A tryptophan on one of the target's strands, with its broad ring available for packing, was the landmark of this site, and around it lay other aromatic side chains and several charged ones. The target was a ribosomal-protein-alanine acetyltransferase from Eubacteriales, and the binder was a helical minibinder of 75 residues. All the structures and outcomes described here were computed, and none was measured in an experiment.

Target sequence: MVSYEIRGMRQEDIPQMAAIEKLVFPTPWSEAAFRSELEDNAMAQYLVLVTEKEPQEVLAYGGLWKIFDEGHITNIAVHPKAQGQQLGRLLVHAMIQWSWAQGLSHMTLEVRQGNLRAIDLYKRAGFREVGVRPGYYEENHEDALIMWLHREGQQNPKADEEGTAKDEG

Starting binder sequence: MFTIDAEETFEELKSYVPERERYRVFLFLRFFMISHQESDEEGRKIIEKIYLDFKEKVKSGKYENLNDLLKKLRQ

Modelled complex:
Amino acid sequence: MVSYEIRGMRQEDIPQMAAIEKLVFPTPWSEAAFRSELEDNAMAQYLVLVTEKEPQEVLAYGGLWKIFDEGHITNIAVHPKAQGQQLGRLLVHAMIQWSWAQGLSHMTLEVRQGNLRAIDLYKRAGFREVGVRPGYYEENHEDALIMWLHREGQQNPKADEEGTAKDEG
Amino acid sequence: MFTIDAEETFEELKSYVPERERYRVFLFLRFFMISHQESDEEGRKIIEKIYLDFKEKVKSGKYENLNDLLKKLRQ
């Protein structure tokens, strides 16, 4: 049985986080970028996922910025060797729980329109597509989807319960 | 009346910023916008000054990293 731990990022995690970035993203963040977020950005919060048996081995991480009552997910990455074990879902749920515990009322993110796996993961966590930035990603003119999640009871209720839909116009 | 519109400003600035930094630029702009909305008159003037300096530095590239600009808000 594999037991996982989710904890705050530490200085010693940064080389592994940057290594995962290079494996997962075409334009990876550097170690200096992660260090700057840890040391110089009080709005930023990073969580790492490790195993209890090897708590120094980073398998996944996620970052967010806290802006007033909004949590803005900046990145989520799972090491390729650990993919297929639902670790991304576990991490997203932990980030949501952390955000609600901090008193945040909303979460949001932007994701490539073609990243169907990430979009499905976010939808299963309750995020909804609310907008688009056309041609946002320059290398292939891909749109960025804007997704939001609102804490229960924090949405702008228009009228009836049960989420009766009204045309918004 | 001075207003800060994060989306409008982001469209103005995005071509000056590498793709990997754009979301962070947008987040700074959203922070300035909400901070401005939530401040009294004196606070708004301070935020306006920092916001204008941020825009100038992004366009000129005269910064070592974007988090250096956050340090001005603490001072």

The starting design, which served as the current lead, met the target mainly through its second helix, with further contacts from the first and fourth.

The first variant had lysine in place of the binder's Arg22, isoleucine in place of Arg30 and leucine in place of Phe31. The arginines had formed salt bridges with the target's Glu138 and Glu70, respectively, and Phe31 had rested on its Met43, Ile67 and Phe68. The combination was inferior by the score, and its placement on the target was uncertain. Losing a charge pair or shrinking a hydrophobic contact could have been responsible, but the changes could not be separated.

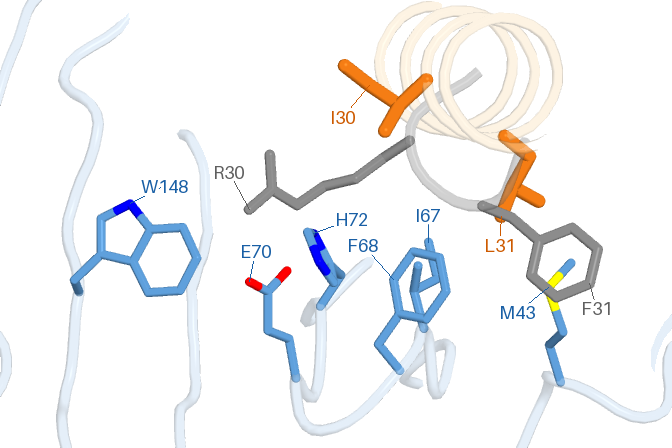
Leucine in place of Phe31 and isoleucine in place of Arg30 near the target's Met43, Ile67, Phe68 and Glu70, with old side chains gray, new ones orange and target residues blue. These views use one predicted model apiece and draw its polar contacts as dashes; some don't hold up in repeat predictions, and the text doesn't count them.

Next came tryptophan in place of Phe10, a first-helix residue that lay against the target's Arg133 and Tyr136. This variant underperformed in silico and gave no reliable binding geometry. The larger ring may not have fitted the space that phenylalanine occupied.

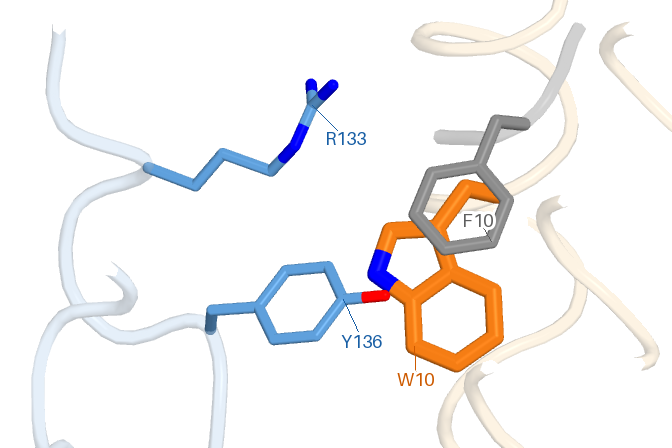
Tryptophan in place of Phe10, beside the target's Arg133 and Tyr136.

Another variant combined methionine in place of Glu19, tryptophan in place of Tyr23 and leucine in place of Phe28, all on the second helix. Glu19 had paired with the target's Arg112, packed against Tyr137 and hydrogen-bonded to the backbone of Glu138, though it sat near the like charge of Glu139. Tyr23 had contacted the target's His72, Thr74 and Glu110, and Phe28 its Trp65. Together the changes were predicted to destabilize the complex severely. With no trustworthy pose, the lost carboxylate and the altered rings all remained suspects.

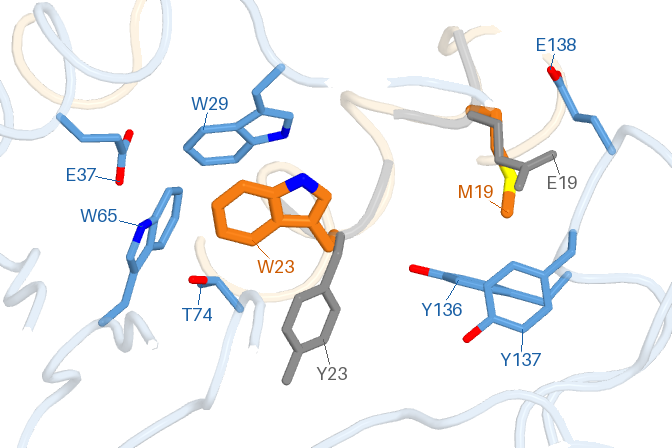
Tryptophan in place of Tyr23 and methionine in place of Glu19, with the target's Trp65, Thr74, Tyr137 and Glu138.

Phenylalanine in place of Glu7 altered a first-helix residue that had made a salt bridge with the target's Arg133. The result was expected to be a much weaker binder, and it could not be positioned with confidence. An aromatic ring can stack on arginine, but here that was apparently no substitute for an opposite charge.

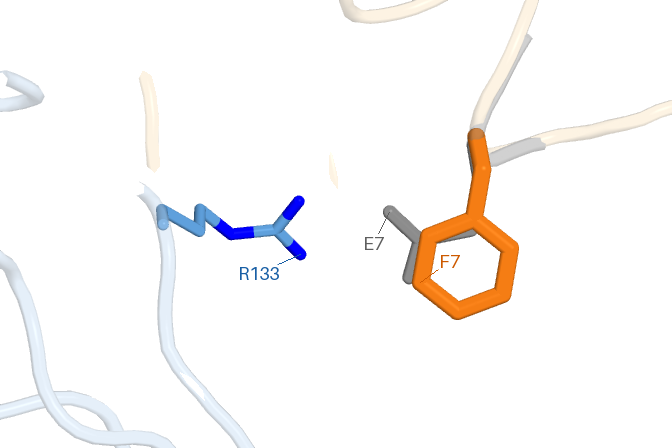
Phenylalanine in place of Glu7 near the target's Arg133, with the variant laid onto the earlier design's pose.

The following variant carried glutamine in place of Arg24 and tyrosine in place of both Phe31 and Ser35. Arg24 had lain against the target's Trp29 and Trp65 while pairing with Glu37, Phe31 had covered the hydrophobic patch, and Ser35 had only grazed the target's Phe68. By the score this set was far inferior, with no dependable pose. It removed a charge suited to both tryptophan rings and an acid while adding bulk near the patch, and either could have mattered.

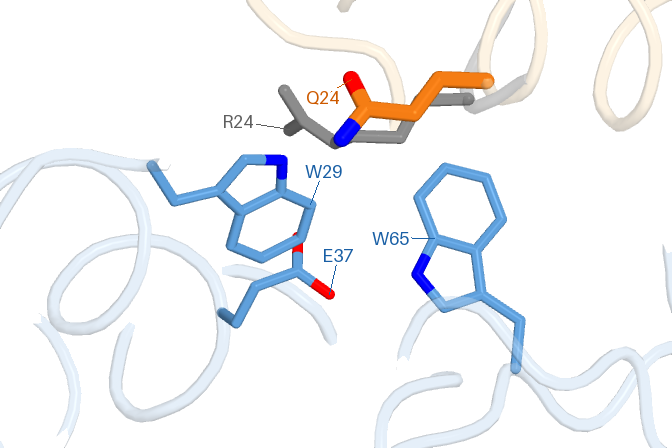
Glutamine in place of Arg24, with the target's Trp29, Glu37 and Trp65.

Histidine in place of Phe26 changed a second-helix residue that only brushed the target's Glu110 and Arg133. It was predicted to be highly damaging, and the binding mode became uncertain. Such light contacts did not explain the loss, though a more polar ring might have disturbed the binder's own packing.

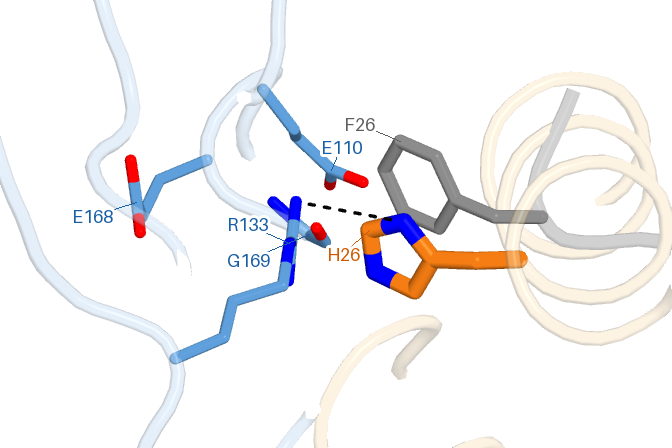
Histidine in place of Phe26, near the target's Glu110 and Arg133.

Glutamate in place of Arg30 reversed the charge of the residue that paired with the target's Glu70. In silico, the variant underperformed badly. No convincing complex emerged, plausibly because an attraction had become a repulsion between acids.

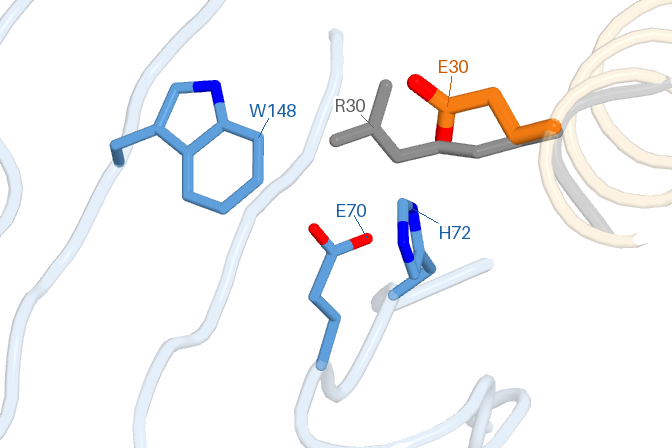
Glutamate in place of Arg30 near the target's Glu70, His72 and Trp148, with the variant laid onto the earlier design's pose.

Isoleucine in place of Glu19 was then tested alone, at the position that reached the target's Arg112, Tyr137 and Glu138. A far weaker binder was expected from this change, and its pose was unresolved. Like the earlier methionine, isoleucine could offer neither a charge pair nor a comparable hydrogen bond, which suggested that these were worth more than relief from the nearby target acid.

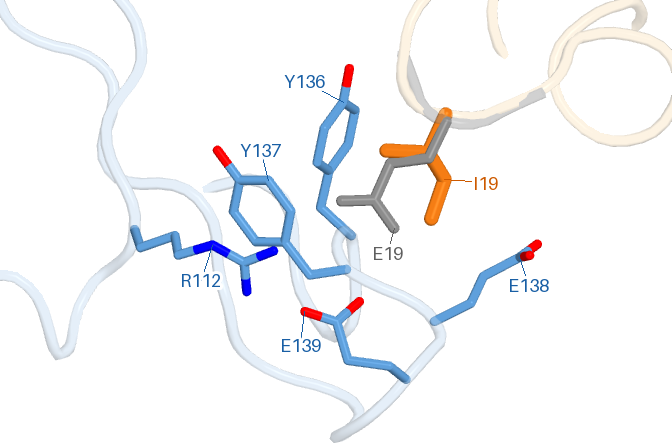
Isoleucine in place of Glu19 by the target's Arg112, Tyr137, Glu138 and Glu139, with the variant laid onto the earlier design's pose.

Asparagine in place of Arg22 shortened and neutralized a side chain that had packed and paired with the target's Glu138. The change was predicted to be tolerated, with no real gain, and was not kept. Asn22 leaned on the target's Tyr136 instead. This salt bridge therefore seemed dispensable, perhaps because the new contact compensated.

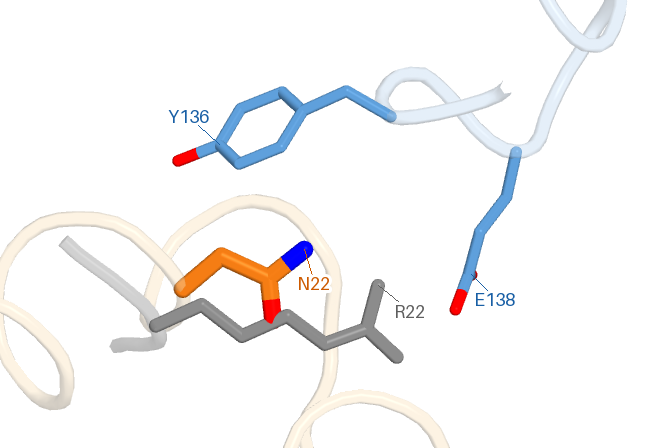
Asparagine in place of Arg22, with the target's Tyr136 and Glu138.

On the fourth helix, glutamine in place of Leu70 altered a residue that sat against the target's Asn41 and Met43. This was predicted to destabilize the complex. Gln70 still touched Met43 but not Asn41, and the binder's neighboring Lys71 lost its packing and salt bridge with the target's Asp40. A polar amide probably seated this helix less well than leucine had.

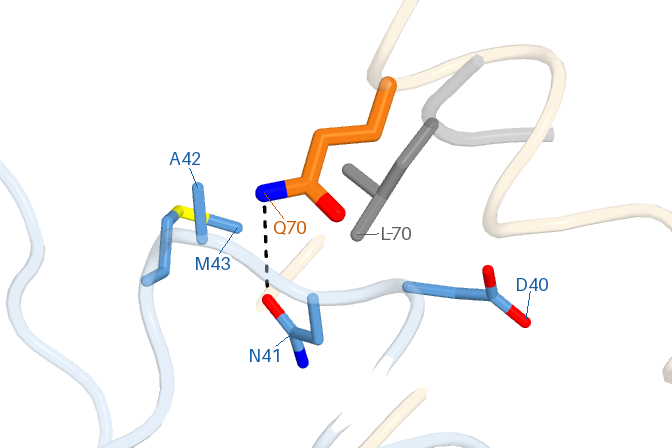
Glutamine in place of Leu70, with the target's Asp40, Asn41 and Met43.

Glutamine in place of Arg30 put a neutral polar group where the salt bridge to the target's Glu70 had been. The score marked it as greatly inferior, and no firm pose was found. Since isoleucine, glutamate and glutamine here had all appeared in poorer designs, the position seemed to need arginine's positive charge and reach, beyond merely avoiding repulsion.

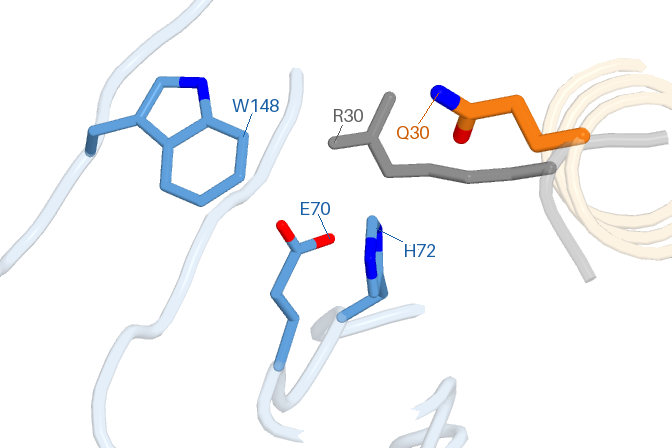
Glutamine in place of Arg30, with the target's Glu70, His72 and Trp148.

Leucine in place of Glu7 offered an aliphatic side chain at the position paired with the target's Arg133. It was predicted to be very damaging and left the binder's placement in doubt. Phenylalanine had fared similarly, so the missing acid was a likelier cause than the shape of either replacement.

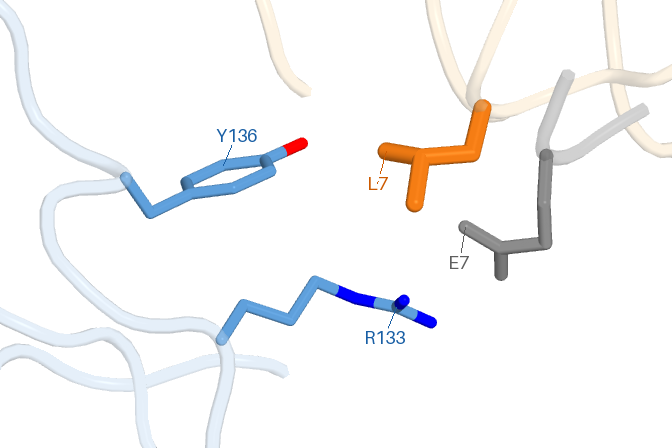
Leucine in place of Glu7, near the target's Arg133 and Tyr136.

Leucine in place of Phe28, which had rested on the target's Trp65, was now tried by itself. It was about level with the current lead by the score and was not adopted. Leu28 made only glancing contact with Trp65, so a ring appeared unnecessary here. That also shifted suspicion for the earlier combined loss toward the changes at binder positions 19 and 23.

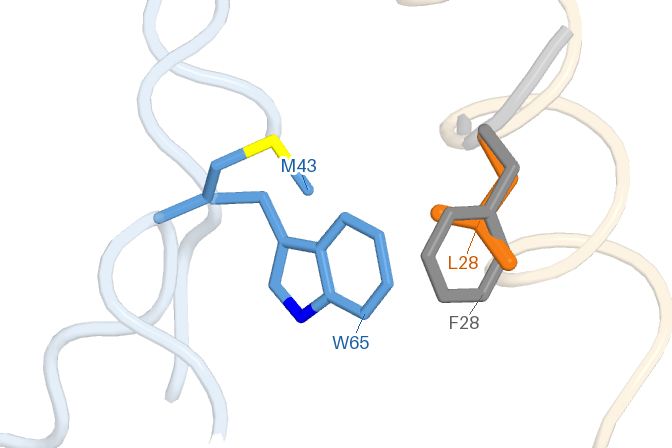
Leucine in place of Phe28, with the target's Met43 and Trp65.

Methionine in place of Arg74 changed a fourth-helix residue that only skimmed the target's Asp40, Asn41 and Ala42. This variant outperformed the starting design by a wide margin in silico and became the current lead. Met74 itself had no persistent contact with the target. Elsewhere, the binder's Arg24 gained a hydrogen bond to the target's Tyr46 and Phe28 reached Met43, while Leu70 lost its packing with Asn41 and Lys71 its packing with Asp40. The benefit was probably indirect, perhaps from how the helices settled, since the contacts alone did not account for its size.

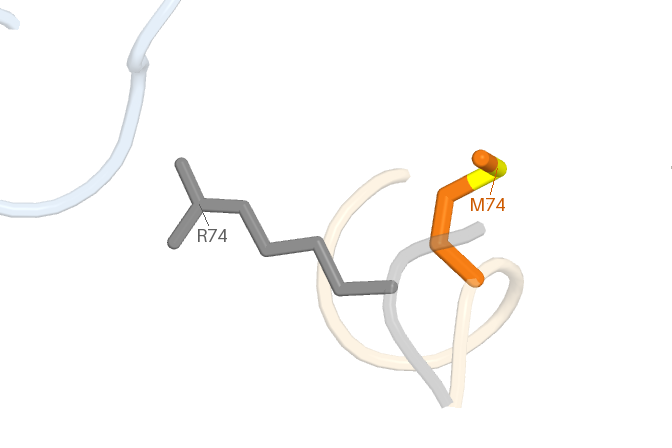
Methionine in place of Arg74, with the old binder laid onto the new pose and no target residue close enough to draw.

On that background came lysine in place of Ile46, a third-helix residue with no lasting target contact. The change was predicted to be advantageous, and the variant took over as the current lead. Lys46 also stayed clear of the target. The binder's Glu38 now packed against the target's Phe68, and Asn67 engaged Asp40 and the backbone of Ser36. Meanwhile, the hydrogen bonds from Glu19 to Glu138 and from Arg24 to Tyr46 disappeared, as did Arg22's packing on Glu138. Lysine may have suited the binder's own surface better, but the mixed contacts gave no clear explanation.

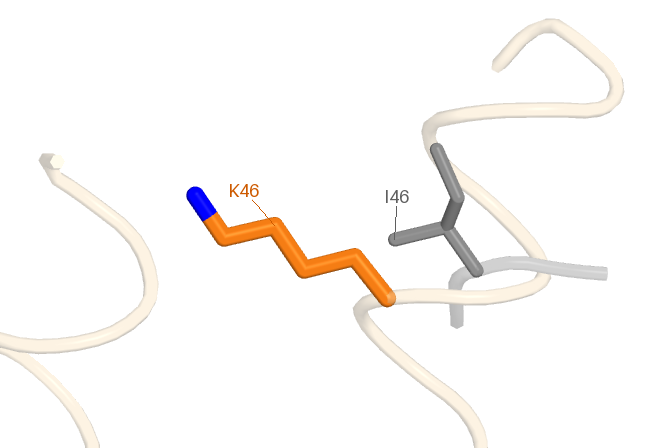
Lysine in place of Ile46, with no target residue near enough to draw.

The next variant had aspartate in place of Glu7, leucine in place of Ile34 and tyrosine in place of Asn67. Glu7 had paired with the target's Arg133, Ile34 had packed against Phe68, and Asn67 had hydrogen-bonded to Ser36 and touched Asp40. Predicted binding was essentially unchanged, so the current lead stayed. Asp7 and Leu34 preserved their predecessors' contacts, while Tyr67 spread over the target's Ser36, Glu37, Asn41 and Trp65 and hydrogen-bonded to Glu37. The binder's Glu19 and Arg22 also regained contacts with Glu138, although Glu19 now lay close to its like charge. The broader footprint brought no net benefit, possibly because gains and costs cancelled.

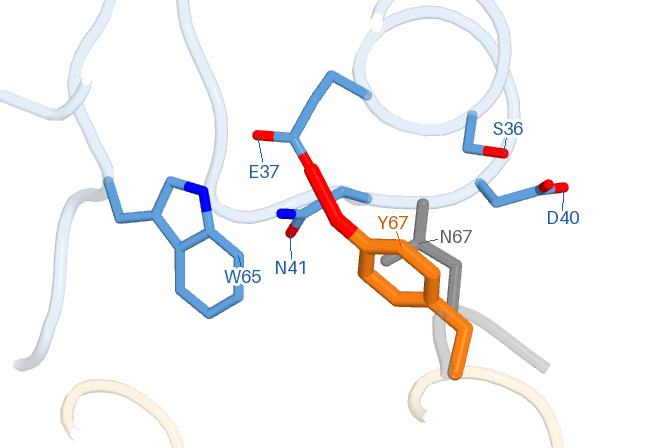
Tyrosine in place of Asn67, with the target's Ser36, Glu37, Asp40, Asn41 and Trp65.

Aspartate in place of Glu7 and leucine in place of Ile34 were then combined with isoleucine in place of Phe28. The original residues had contacted the target's Arg133, Phe68 and Trp65, respectively. This variant was expected to be a stronger binder and became the current lead with all three changes. Each new side chain kept the same partner. The binder's Glu19 recovered its hydrogen bond to the backbone of Glu138, despite approaching that residue's charge, and Asn67 traded its bond to the backbone of Ser36 for one to Glu37. Leu70 lost contact with Asn41 and Met43. Preserving charge and hydrophobicity while adjusting shape may have improved the fit, but no single change could be credited.

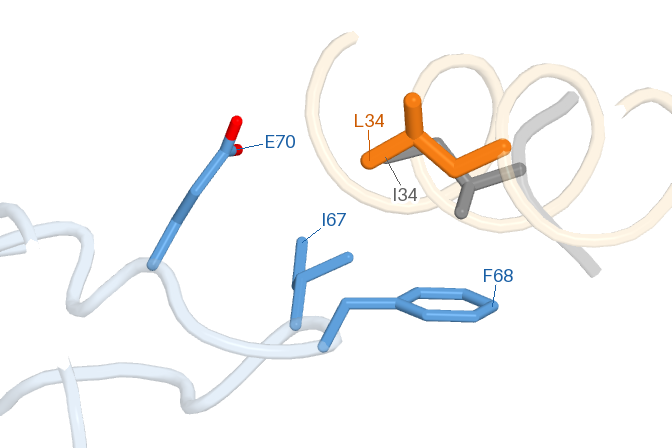
Leucine in place of Ile34, with the target's Ile67, Phe68 and Glu70.

Lysine in place of Arg24 changed a residue that by then touched the target's Trp29, Trp65 and Thr74, paired with Glu37 and hydrogen-bonded to Tyr46. The variant was comparable in silico and was not carried forward. Lys24 retained the tryptophan packing and the salt bridge but not the Thr74 or Tyr46 contacts, and the binder's Arg30 newly touched the target's His72. A long, positive side chain seemed sufficient, consistent with the poor showing of the earlier glutamine-containing variant.

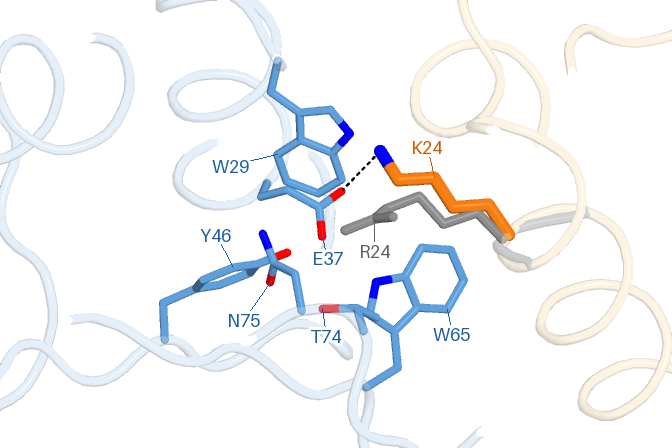
Lysine in place of Arg24, with the target's Trp29, Glu37, Tyr46, Trp65 and Thr74.

The best design overall thus carried Asp7, Ile28, Leu34, Lys46 and Met74. It was far superior to the start by the score, and its interface was predicted with confidence.

Final binder sequence: MFTIDADETFEELKSYVPERERYRVFLILRFFMLSHQESDEEGRKKIEKIYLDFKEKVKSGKYENLNDLLKKLMQ

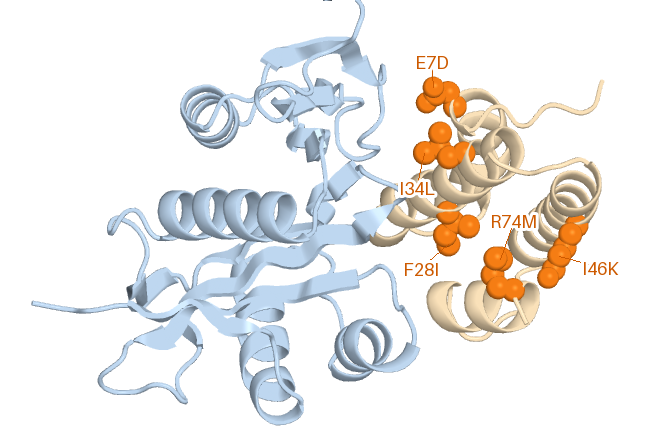
The final complex, with the target pale blue, the binder pale orange and side chains that differ from the start shown as orange spheres.

For this target, the predictions favored a binder whose second helix supplied a hydrophobic face framed by matching charges. The binder's Leu27, Ile28, Phe31 and Leu34 covered the target's Trp65, Ile67, Met43 and Phe68, with Tyr23 against Thr74 and Glu110, although several of these binder positions were never tested alone. The clearest preferences were an acid at binder position 7 for the target's Arg133, arginine at 30 for Glu70, and glutamate at 19 beside the Tyr137 and Glu138 loop. Position 24 accepted arginine or lysine against the tryptophans and Glu37, and phenylalanine was preferred at 10 and 26. Positions 22 and 28 were more forgiving.

The predictions disfavored hydrophobic replacements for the acids at 7 and 19, loss of the positive charge at 30, a larger ring at 10, histidine at 26 and glutamine at 70. They also favored methionine at 74 and lysine at 46, neither in steady contact with the target, so positions outside the interface deserved attention too.